# Reading an antibody interface with a Pandoraea DUF4440 protein

The starting design is an antibody Fv, a pair of heavy and light variable domains, modelled against a DUF4440 domain-containing protein from Pandoraea. All structures and binding outcomes described here come from computation, not experiment.

Target sequence: MAGKHIDAVRQLESARFEAMIEGDVDELEKLLADDLFYVHSNGKRETKREFLDAISSGRRRYLDIDVDPKAQELRQFGDTVVVTGKLKVELETATGSLASQMTYTAVHKLLAEAWLVISWQATRMASAD

Starting design: VH: QVQLQESGPGLVKPSETLSLTCTVSGFSDSGYYWHWVRQAPGKGLEWLGVITSSGSTYYNTPFTSRLTISVDTSKNQFSLKLSSVTAADTAVYYCARSRRQYIEHWGQGTLVTVSS VL: EIVLTQSPDFQSVTPKEKVTITCRASQSIWSRIHWYQQKPDQSPKLLIKHRSTLVSGIPSRFSGSGSGTDFTLTINSLEAEDAATYYCQQVHGNLFTFGQGTKLEIK

A model of the two together, with the target as the first chain:
Amino acid sequence: MAGKHIDAVRQLESARFEAMIEGDVDELEKLLADDLFYVHSNGKRETKREFLDAISSGRRRYLDIDVDPKAQELRQFGDTVVVTGKLKVELETATGSLASQMTYTAVHKLLAEAWLVISWQATRMASAD
Amino acid sequence: QVQLQESGPGLVKPSETLSLTCTVSGFSDSGYYWHWVRQAPGKGLEWLGVITSSGSTYYNTPFTSRLTISVDTSKNQFSLKLSSVTAADTAVYYCARSRRQYIEHWGQGTLVTVSS
Amino acid sequence: EIVLTQSPDFQSVTPKEKVTITCRASQSIWSRIHWYQQKPDQSPKLLIKHRSTLVSGIPSRFSGSGSGTDFTLTINSLEAEDAATYYCQQVHGNLFTFGQGTKLEIK
């Protein structure tokens, strides 16, 4: 039972990263809670609307998001799943391309019949040699 | 489902301009990129270029001086013009739609022959 | 410009065999590789996106792997209908690039 929710959230997180890379804001709308609290690795906070607008306008373009499956851990607490993990991201902004590694925490909550992201927090890692 | 259909002359004389139109049915929303890809008989896929949702164009290097891709959103169409054609431009031409990374929807392709 | 080089160019294959096709990028593209199948007289069809994500409706015998510069498409138990030409593709700076193709024929 708990394993089914863990597997579902793992698949939804994969879908969210793909939608970010593809700029698919219609899919992202379905995966993100309206009161989303999104904190980027540089400390900048965005609401759901600000996050989606940055993607749809092209101000922030995700070129690749490569999640380390061995570092990903999912823990369920009732109607909440906490995901911690590690990923590499490549993105493009008005000031140029950026590639970095980060650790993250994502909090998914079961709302009605859907798992939605309510919180994201990332911390930039130093480049590995 | 989105459907893409190429149209235009199947025969073009050397030195003239090859002109094709792609009509998109089931058209929806912004965020899509519109491609032309060709395939000479018995050869591999050759990407020609794209027009992005913002109207920016990007062309494969050999074609930058001859290729124009444009869009007419009022008609749900985008087009290809390839100037100064030779027999080497004989190919099946595909129009296609992508988001940012890969092409999921392709037209049927149309054969264009360059011959006198 | 990023060049994708596929190997082999051609392979004669037997049903039920495991088939592996490789694609090498001229510089690192992380996991930004996509795979297409093209049967004779048909448009290309997307099989795998983002290195390893199987497109809905594509049989599970297809899989993708790799990272950086070296990528692999695997057909775990080949079926006769898999005779086709396969292409890898990447994009960088809105410039799309296909590999030269790998043709599989049934022996």

Binder residues carry the prefix H: for the heavy chain or L: for the light chain, and target residues have no prefix. Numbering is sequential along each chain.

The Fv sits on a largely acidic surface. In the heavy-chain loop CDR-H3, H:Arg99 through H:Tyr102 gather around Glu22 on a target helix, and H:Arg99 forms a salt bridge with Asp24 in the loop that follows. The light chain covers the neighbouring strands, where L:Trp30 lies across Asp64, Lys88, Val89, Glu90 and Ala99, L:Arg32 pairs with Glu90, and L:Arg51 pairs with Asp66. Each trial edits the best design so far and is compared with it.

## The target's strands and the interface rim

Trial 1 makes L:Arg32Asn in CDR-L1, and the result is far inferior by the score. The arginine rests against Leu63 and Asp64 while forming its salt bridge with Glu90. Asparagine is shorter and neutral, so it probably cannot replace that pairing. The variant has no reliable modelled placement on the target, so its own contacts are unknown.

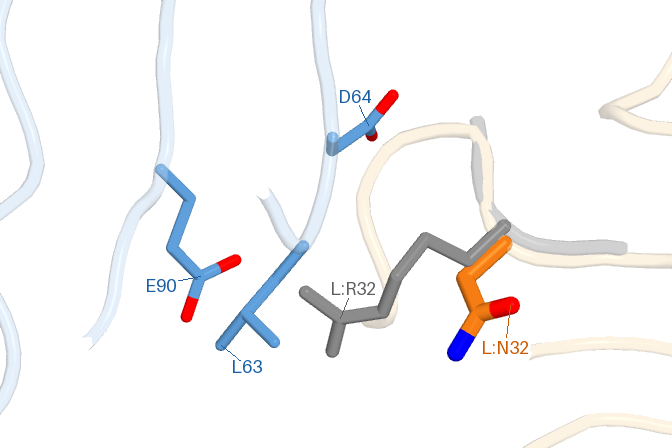
L:Arg32Asn is overlaid on the earlier pose, with the old side chain in gray, the new one in orange, and target residues Leu63, Asp64 and Glu90 in blue. The close-ups each come from a single predicted structure, whose polar contacts are dashed; the text follows the consensus of the predictions, so the two can differ.

Trial 2, H:Asp29His in CDR-H1, leaves predicted binding about the same. The aspartate has no consistent target partner, and the histidine only grazes Asp26. Removing a negative charge near an acidic surface can help, but this position seems too peripheral to matter. The edit is not kept.

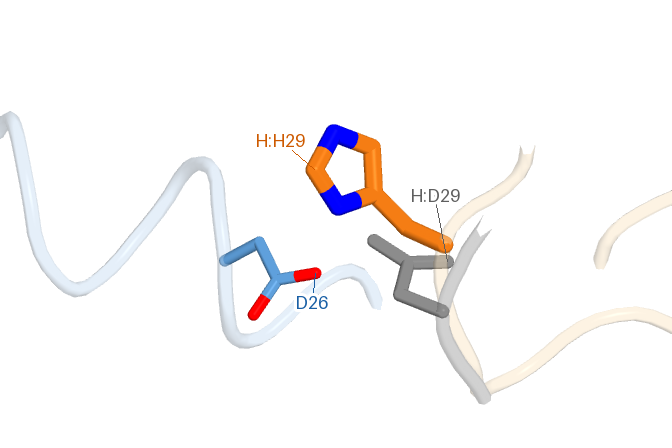
H:Asp29His is shown near target Asp26, with the old binder overlaid on the new pose.

Trial 3 introduces L:Arg51Thr in CDR-L2 and brings a large predicted loss. Threonine has neither the length nor the charge to reproduce the salt bridge with Asp66, and the variant cannot be placed with confidence. That ion pair appears to be an anchor, and the starting design remains the best so far.

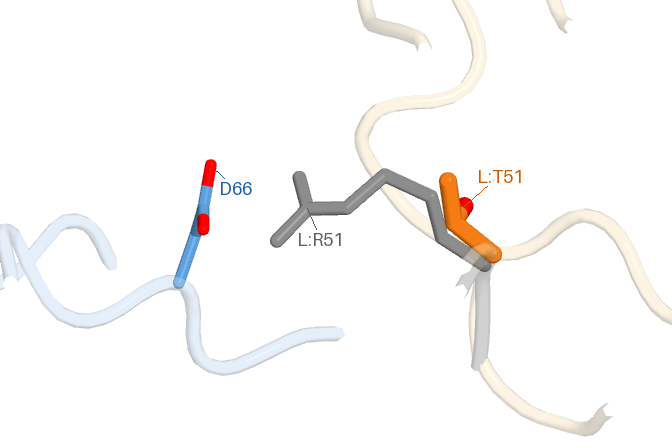
L:Arg51Thr is overlaid on the earlier pose beside target Asp66.

## The helix around Glu18 and Glu22

Trial 4 combines H:Arg99His, L:Lys49Tyr and L:His50Val, which together are predicted to impair binding greatly. Before the edits, H:Arg99 lies against Glu22 and pairs with Asp24, the framework residue L:Lys49 pairs with Glu18, and L:His50 in CDR-L2 touches Ile21. Afterwards, no dependable binding mode emerges. Giving up two salt bridges is a plausible cause, though the effects of the three edits cannot be separated.

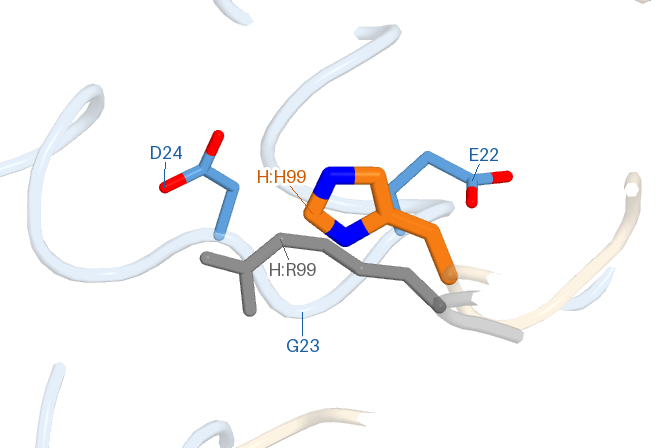
H:Arg99His is overlaid on the earlier pose near target Glu22, Gly23 and Asp24.

Trial 5 makes H:Tyr102Pro in CDR-H3, for a predicted gain. Tyrosine hydrogen-bonds to Glu18 and leans on Glu22, whereas proline only brushes Glu22. Elsewhere, H:Gln101 gains a hydrogen bond to the Leu63 backbone, L:Thr53 gains one to Glu18, and L:His50 settles against Glu22. In exchange, H:Arg100 loses its contact with Gly23 and its hydrogen bond to the Ile55 backbone, and H:Gln101 stops packing against Glu22.

Since proline itself touches so little, the benefit may come from removing a bulky ring and letting the neighbours rearrange. The edit is carried forward.

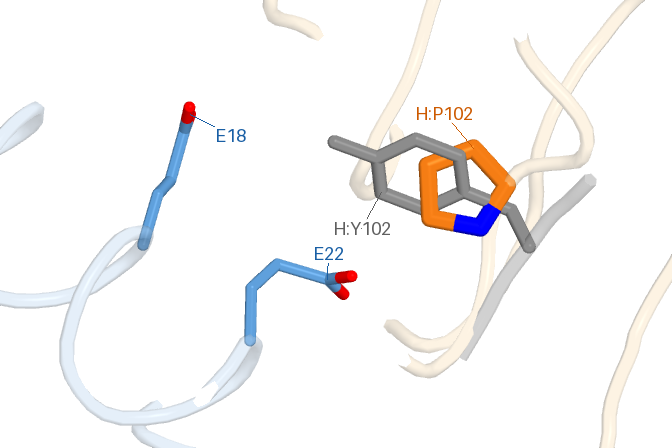
H:Tyr102Pro is shown with target Glu18 and Glu22.

## CDR-H3 and the loop at Asp24

Trial 6 applies H:Arg99Thr, H:Arg100Tyr and H:Gln101Gly, and the variant is far inferior by the score. In the best design so far, H:Arg99 supplies the Asp24 salt bridge, and the backbones of H:Arg100 and H:Gln101 hydrogen-bond to Glu22. The glutamine also reaches Ile21 and the Leu63 backbone. The edited Fv has no trustworthy placement. Losing two positive charges and adding a flexible glycine could both contribute, but no single edit can be blamed.

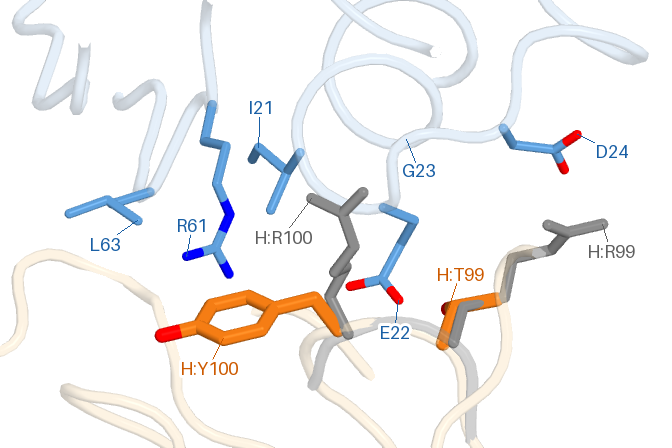
H:Arg100Tyr and H:Arg99Thr are overlaid on the earlier pose among target Ile21, Glu22, Gly23, Asp24, Arg61 and Leu63.

Trial 7 tests H:Arg99Asp alone, and the predicted loss is large. A positive side chain beside Glu22 and Asp24 becomes a short negative one, which probably turns attraction into repulsion. The modelled complex is too uncertain to show new contacts.

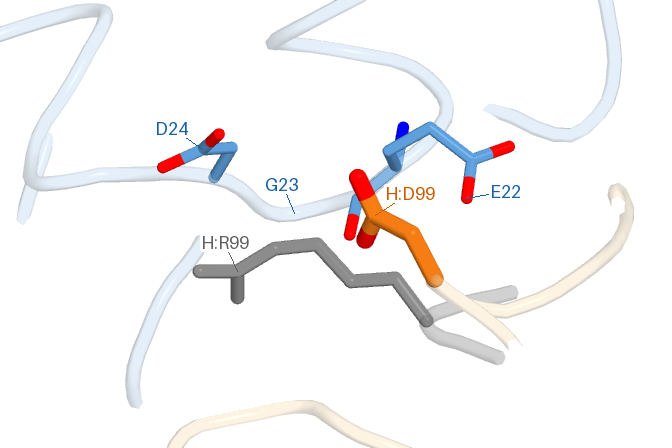
H:Arg99Asp is overlaid on the earlier pose beside target Glu22, Gly23 and Asp24.

Trial 8, H:Arg99Tyr, is also predicted to impair binding severely. Tyrosine is large and can donate a hydrogen bond, but it cannot form the salt bridge with Asp24, and the Fv again finds no settled position. Because a neutral replacement fares badly too, repulsion is unlikely to be the whole explanation at this site. The positive side chain itself seems to matter, and H:Arg99 stays.

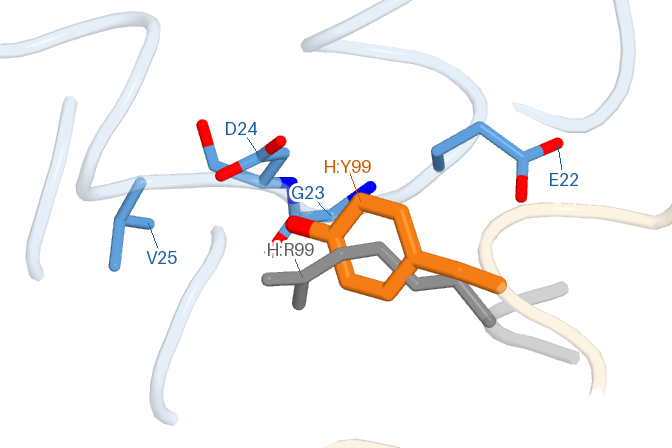
H:Arg99Tyr is overlaid on the earlier pose near target Glu22, Gly23, Asp24 and Val25.

## CDR-L1 between Asp64 and Glu90

Trial 9 makes L:Arg32His, with a large predicted loss. In the best design so far, the arginine lies along Asp64 and pairs with Glu90. Histidine is shorter and mostly uncharged at neutral pH, so it is probably a poor partner for the glutamate. No reliable arrangement of the complex is found.

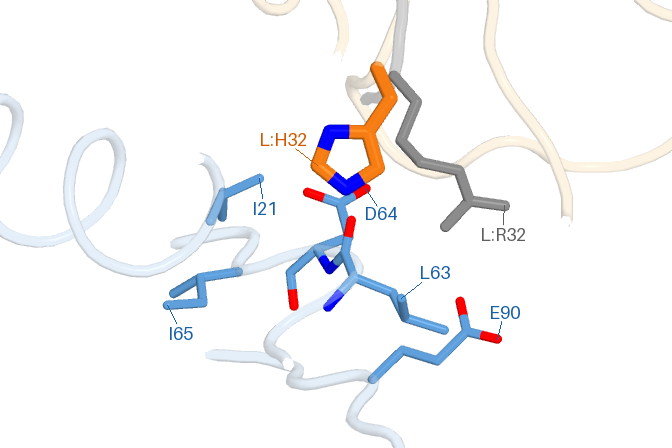
L:Arg32His is overlaid on the earlier pose with target Ile21, Leu63, Asp64, Ile65 and Glu90.

Trial 10 makes L:Arg32Lys, which is likewise far inferior by the score. Lysine keeps a positive charge that could meet Glu90, yet the variant's placement is uncertain. Taken with the asparagine and histidine results, this suggests that charge alone is insufficient. Arginine reaches slightly farther, and its flat guanidinium group can offer a carboxylate two hydrogen bonds at once. L:Arg32 is retained.

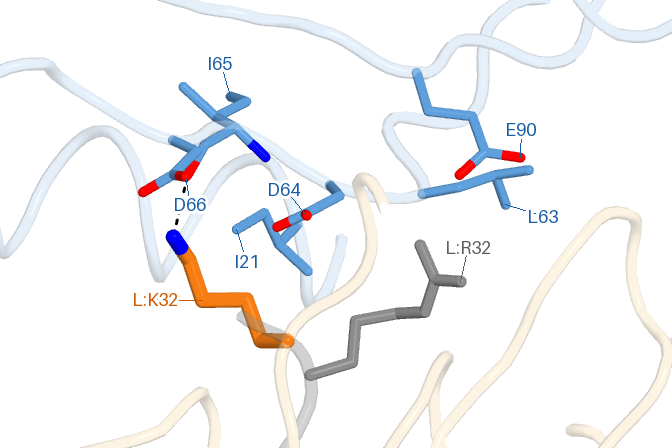
L:Arg32Lys is shown with target Ile21, Leu63, Asp64, Ile65, Asp66 and Glu90.

## CDR-H3 around Glu22

Trial 11, H:Arg100Thr, is predicted to impair binding greatly. The arginine packs against Glu22 and hydrogen-bonds to it through the backbone, but also sits close to the positively charged Arg61. Threonine removes that possible repulsion, yet yields no convincing complex. The contacts do not fully explain so large a loss. A short, branched side chain may pack less well or alter the shape of the loop.

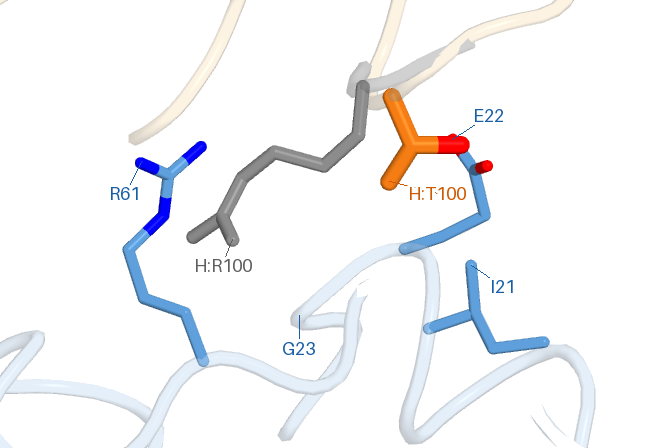
H:Arg100Thr is overlaid on the earlier pose near target Ile21, Glu22, Gly23 and Arg61.

Trial 12 joins H:Arg99Leu, H:Arg100Val and L:Trp30Gly, and the outcome is a large predicted loss. The heavy-chain edits put hydrophobic groups where arginines meet Glu22 and Asp24. The light-chain edit deletes the broad ring that covers the strands around Val89. The variant cannot be positioned reliably, and any of these changes could be responsible, so the tryptophan's own importance remains untested. None of the edits is kept.

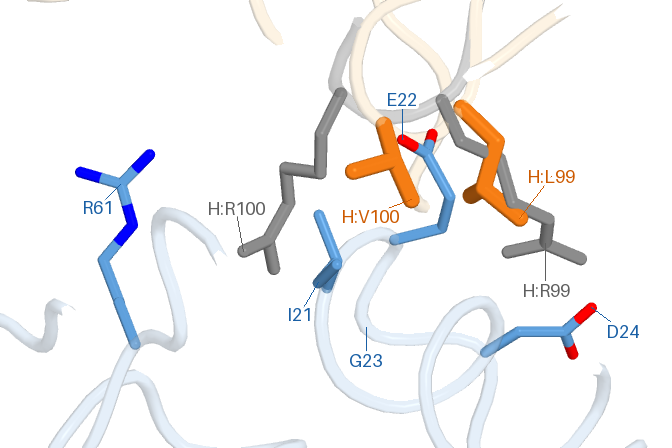
H:Arg100Val and H:Arg99Leu are overlaid on the earlier pose with target Ile21, Glu22, Gly23, Asp24 and Arg61.

Trial 13 makes H:Pro102Thr, and the variant is far superior by the score. Where proline hardly reaches Glu22, threonine packs against it and hydrogen-bonds to it through both backbone and side chain. H:Arg100 also gains a backbone-to-backbone hydrogen bond with Glu22 and recovers its contacts with Gly23 and the Ile55 backbone.

Threonine has a backbone NH and a hydroxyl, both of which proline lacks, and it is much smaller than the original tyrosine. A compact hydrogen-bond donor therefore seems to suit this position, which fits the ranking of all three residues. This variant becomes the best design so far.

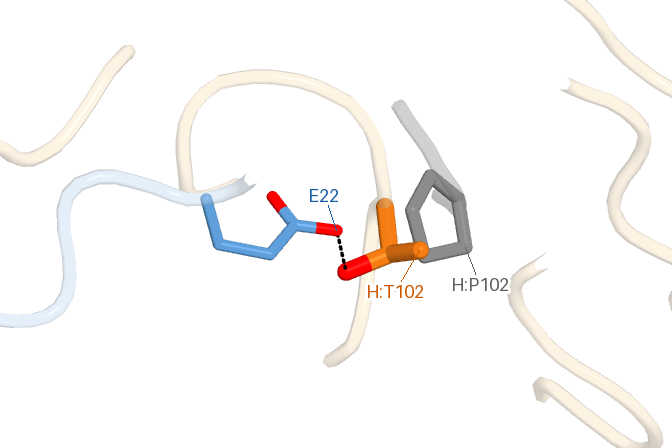
H:Pro102Thr is shown beside target Glu22.

## Between the helix and the strands

Trial 14 combines L:Ile29Leu, L:Ser31Arg and L:Thr53Ser, and the set is predicted to improve binding. L:Leu29 only skims Asp64, as the isoleucine does. L:Ser53 keeps the threonine's hydrogen bond to Glu18 but loses its packing there. L:Arg31 gives up the serine's side-chain hydrogen bond to Asp64 and keeps the backbone one, while lying against Asp66 and forming a salt bridge with Glu18.

Nearby, L:Trp30 extends its contact to Asp66, and L:Arg32 trades packing on Asp64 for a backbone hydrogen bond to it. H:Arg100 comes against Arg61 and loses its backbone-to-backbone bond with Glu22. The new arginine's reach from strand to helix is a plausible source of the gain, but this trial does not isolate it. All three edits are carried forward.

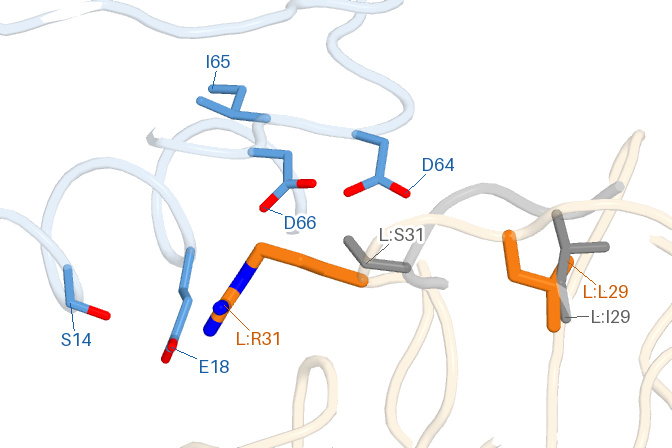
L:Ser31Arg and L:Ile29Leu are shown with target Ser14, Glu18, Asp64, Ile65 and Asp66.

Trial 15, H:Gln101Asn, gives a predicted loss. Glutamine rests on Ile21 and reaches across to the Leu63 backbone. Asparagine, one methylene shorter, keeps the backbone hydrogen bond to Glu22, but its side chain now bonds to Glu22 and the Ile21 backbone and packs against Glu22.

Elsewhere, H:Arg100 regains its backbone-to-backbone bond with Glu22, and L:Lys49 pairs with Glu18. H:Tyr33 loses a hydrogen bond to Arg61, and L:Arg32 reverts from hydrogen-bonding Asp64 to packing against it. The added contacts on the helix apparently do not make up for those lost beyond it, so H:Gln101 stays.

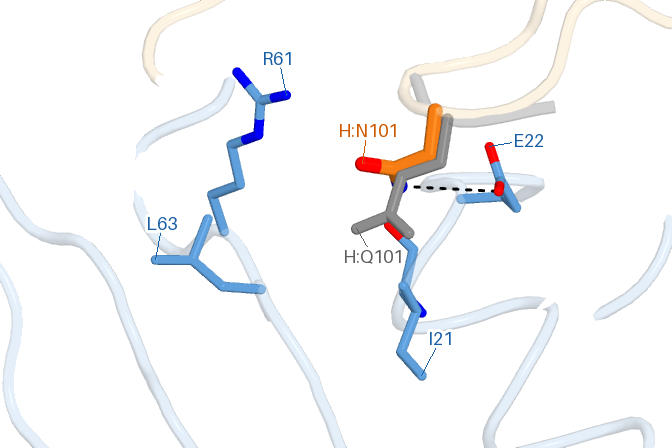
H:Gln101Asn is shown with target Ile21, Glu22, Arg61 and Leu63.

Trial 16 introduces L:Arg31Tyr and is far inferior by the score. A neutral ring cannot maintain the Glu18 salt bridge, and the variant has no well-defined binding mode. Earlier designs do sit on the target with a neutral serine here, so tyrosine's rigid bulk near Asp64 and Asp66 may add to the cost of losing the charge. The edit is dropped.

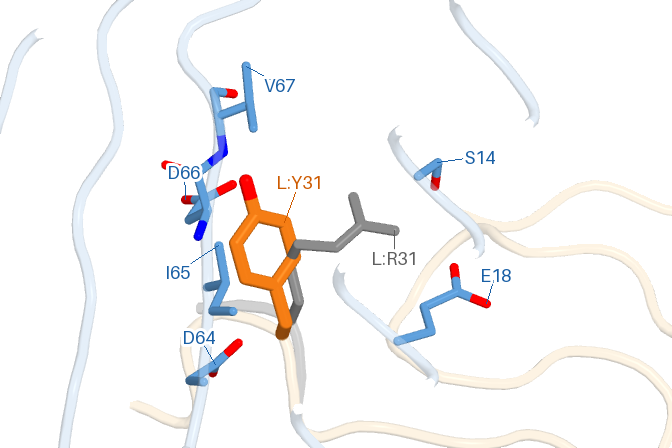
L:Arg31Tyr is overlaid on the earlier pose among target Ser14, Glu18, Asp64, Ile65, Asp66 and Val67.

Trial 17 makes H:Arg100His, for a large predicted loss. The arginine now lies against Glu22, Gly23 and Arg61, hydrogen-bonds to Glu22 through its backbone, and reaches the Ile55 backbone with its side chain. With histidine, no credible placement is found. Like threonine, histidine lacks arginine's length and dependable charge, which seem to outweigh any repulsion from Arg61. H:Arg100 is retained.

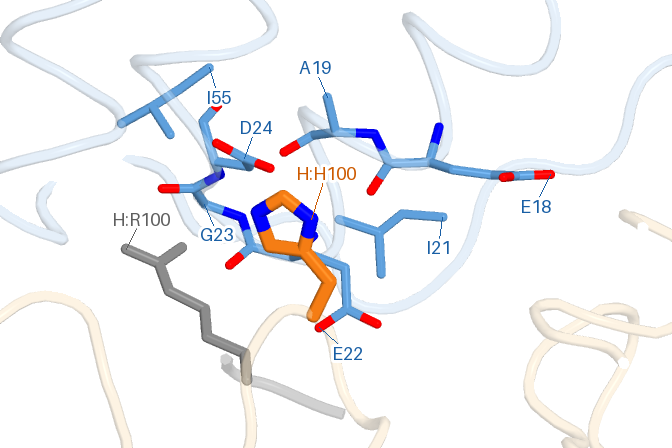
H:Arg100His is overlaid on the earlier pose near target Glu18, Ile21, Glu22, Gly23, Asp24 and Ile55.

## The whole interface

The best design overall is the one from trial 14, which differs from the start by H:Tyr102Thr, L:Ile29Leu, L:Ser31Arg and L:Thr53Ser. It is far superior to the starting design by the score, and its interface is predicted with confidence.

Final design: VH: QVQLQESGPGLVKPSETLSLTCTVSGFSDSGYYWHWVRQAPGKGLEWLGVITSSGSTYYNTPFTSRLTISVDTSKNQFSLKLSSVTAADTAVYYCARSRRQTIEHWGQGTLVTVSS VL: EIVLTQSPDFQSVTPKEKVTITCRASQSLWRRIHWYQQKPDQSPKLLIKHRSSLVSGIPSRFSGSGSGTDFTLTINSLEAEDAATYYCQQVHGNLFTFGQGTKLEIK

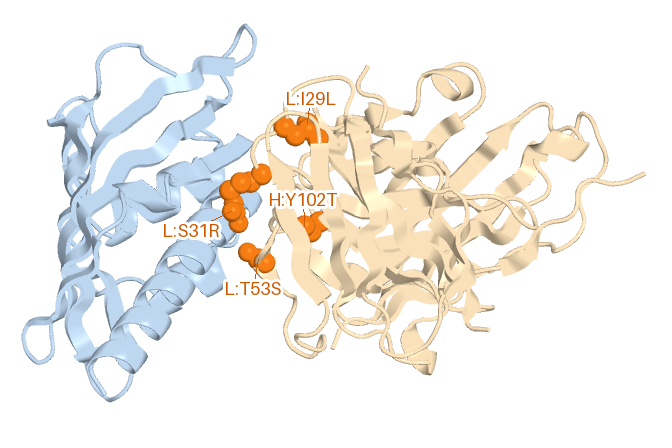
The final complex is shown with the target in pale blue, the binder in pale orange, and the side chains that differ from the start as orange spheres.

Against this target, the predictions favor arginines that reach particular acidic residues. H:Arg99 meets Asp24 and Asp26, L:Arg31 meets Glu18, L:Arg32 meets Glu90, and L:Arg51 meets Asp66. Every tested replacement of these arginines brings a large predicted loss, even lysine in place of L:Arg32.

Around Glu22, the predictions favor a CDR-H3 that offers backbone hydrogen bonds and side chains of suitable length: the long H:Arg100 reaching Ile55, H:Gln101 spanning to Leu63, and the small, hydroxyl-bearing H:Thr102. In the model, L:Trp30 covers the strands while L:His50 and L:Ser53 contact the helix, although none of these positions is tested alone.

The predictions argue against neutralizing or reversing the charges that face the target's acids, shortening H:Arg100 or H:Gln101, and putting a bulky ring in place of L:Arg31 or H:Thr102.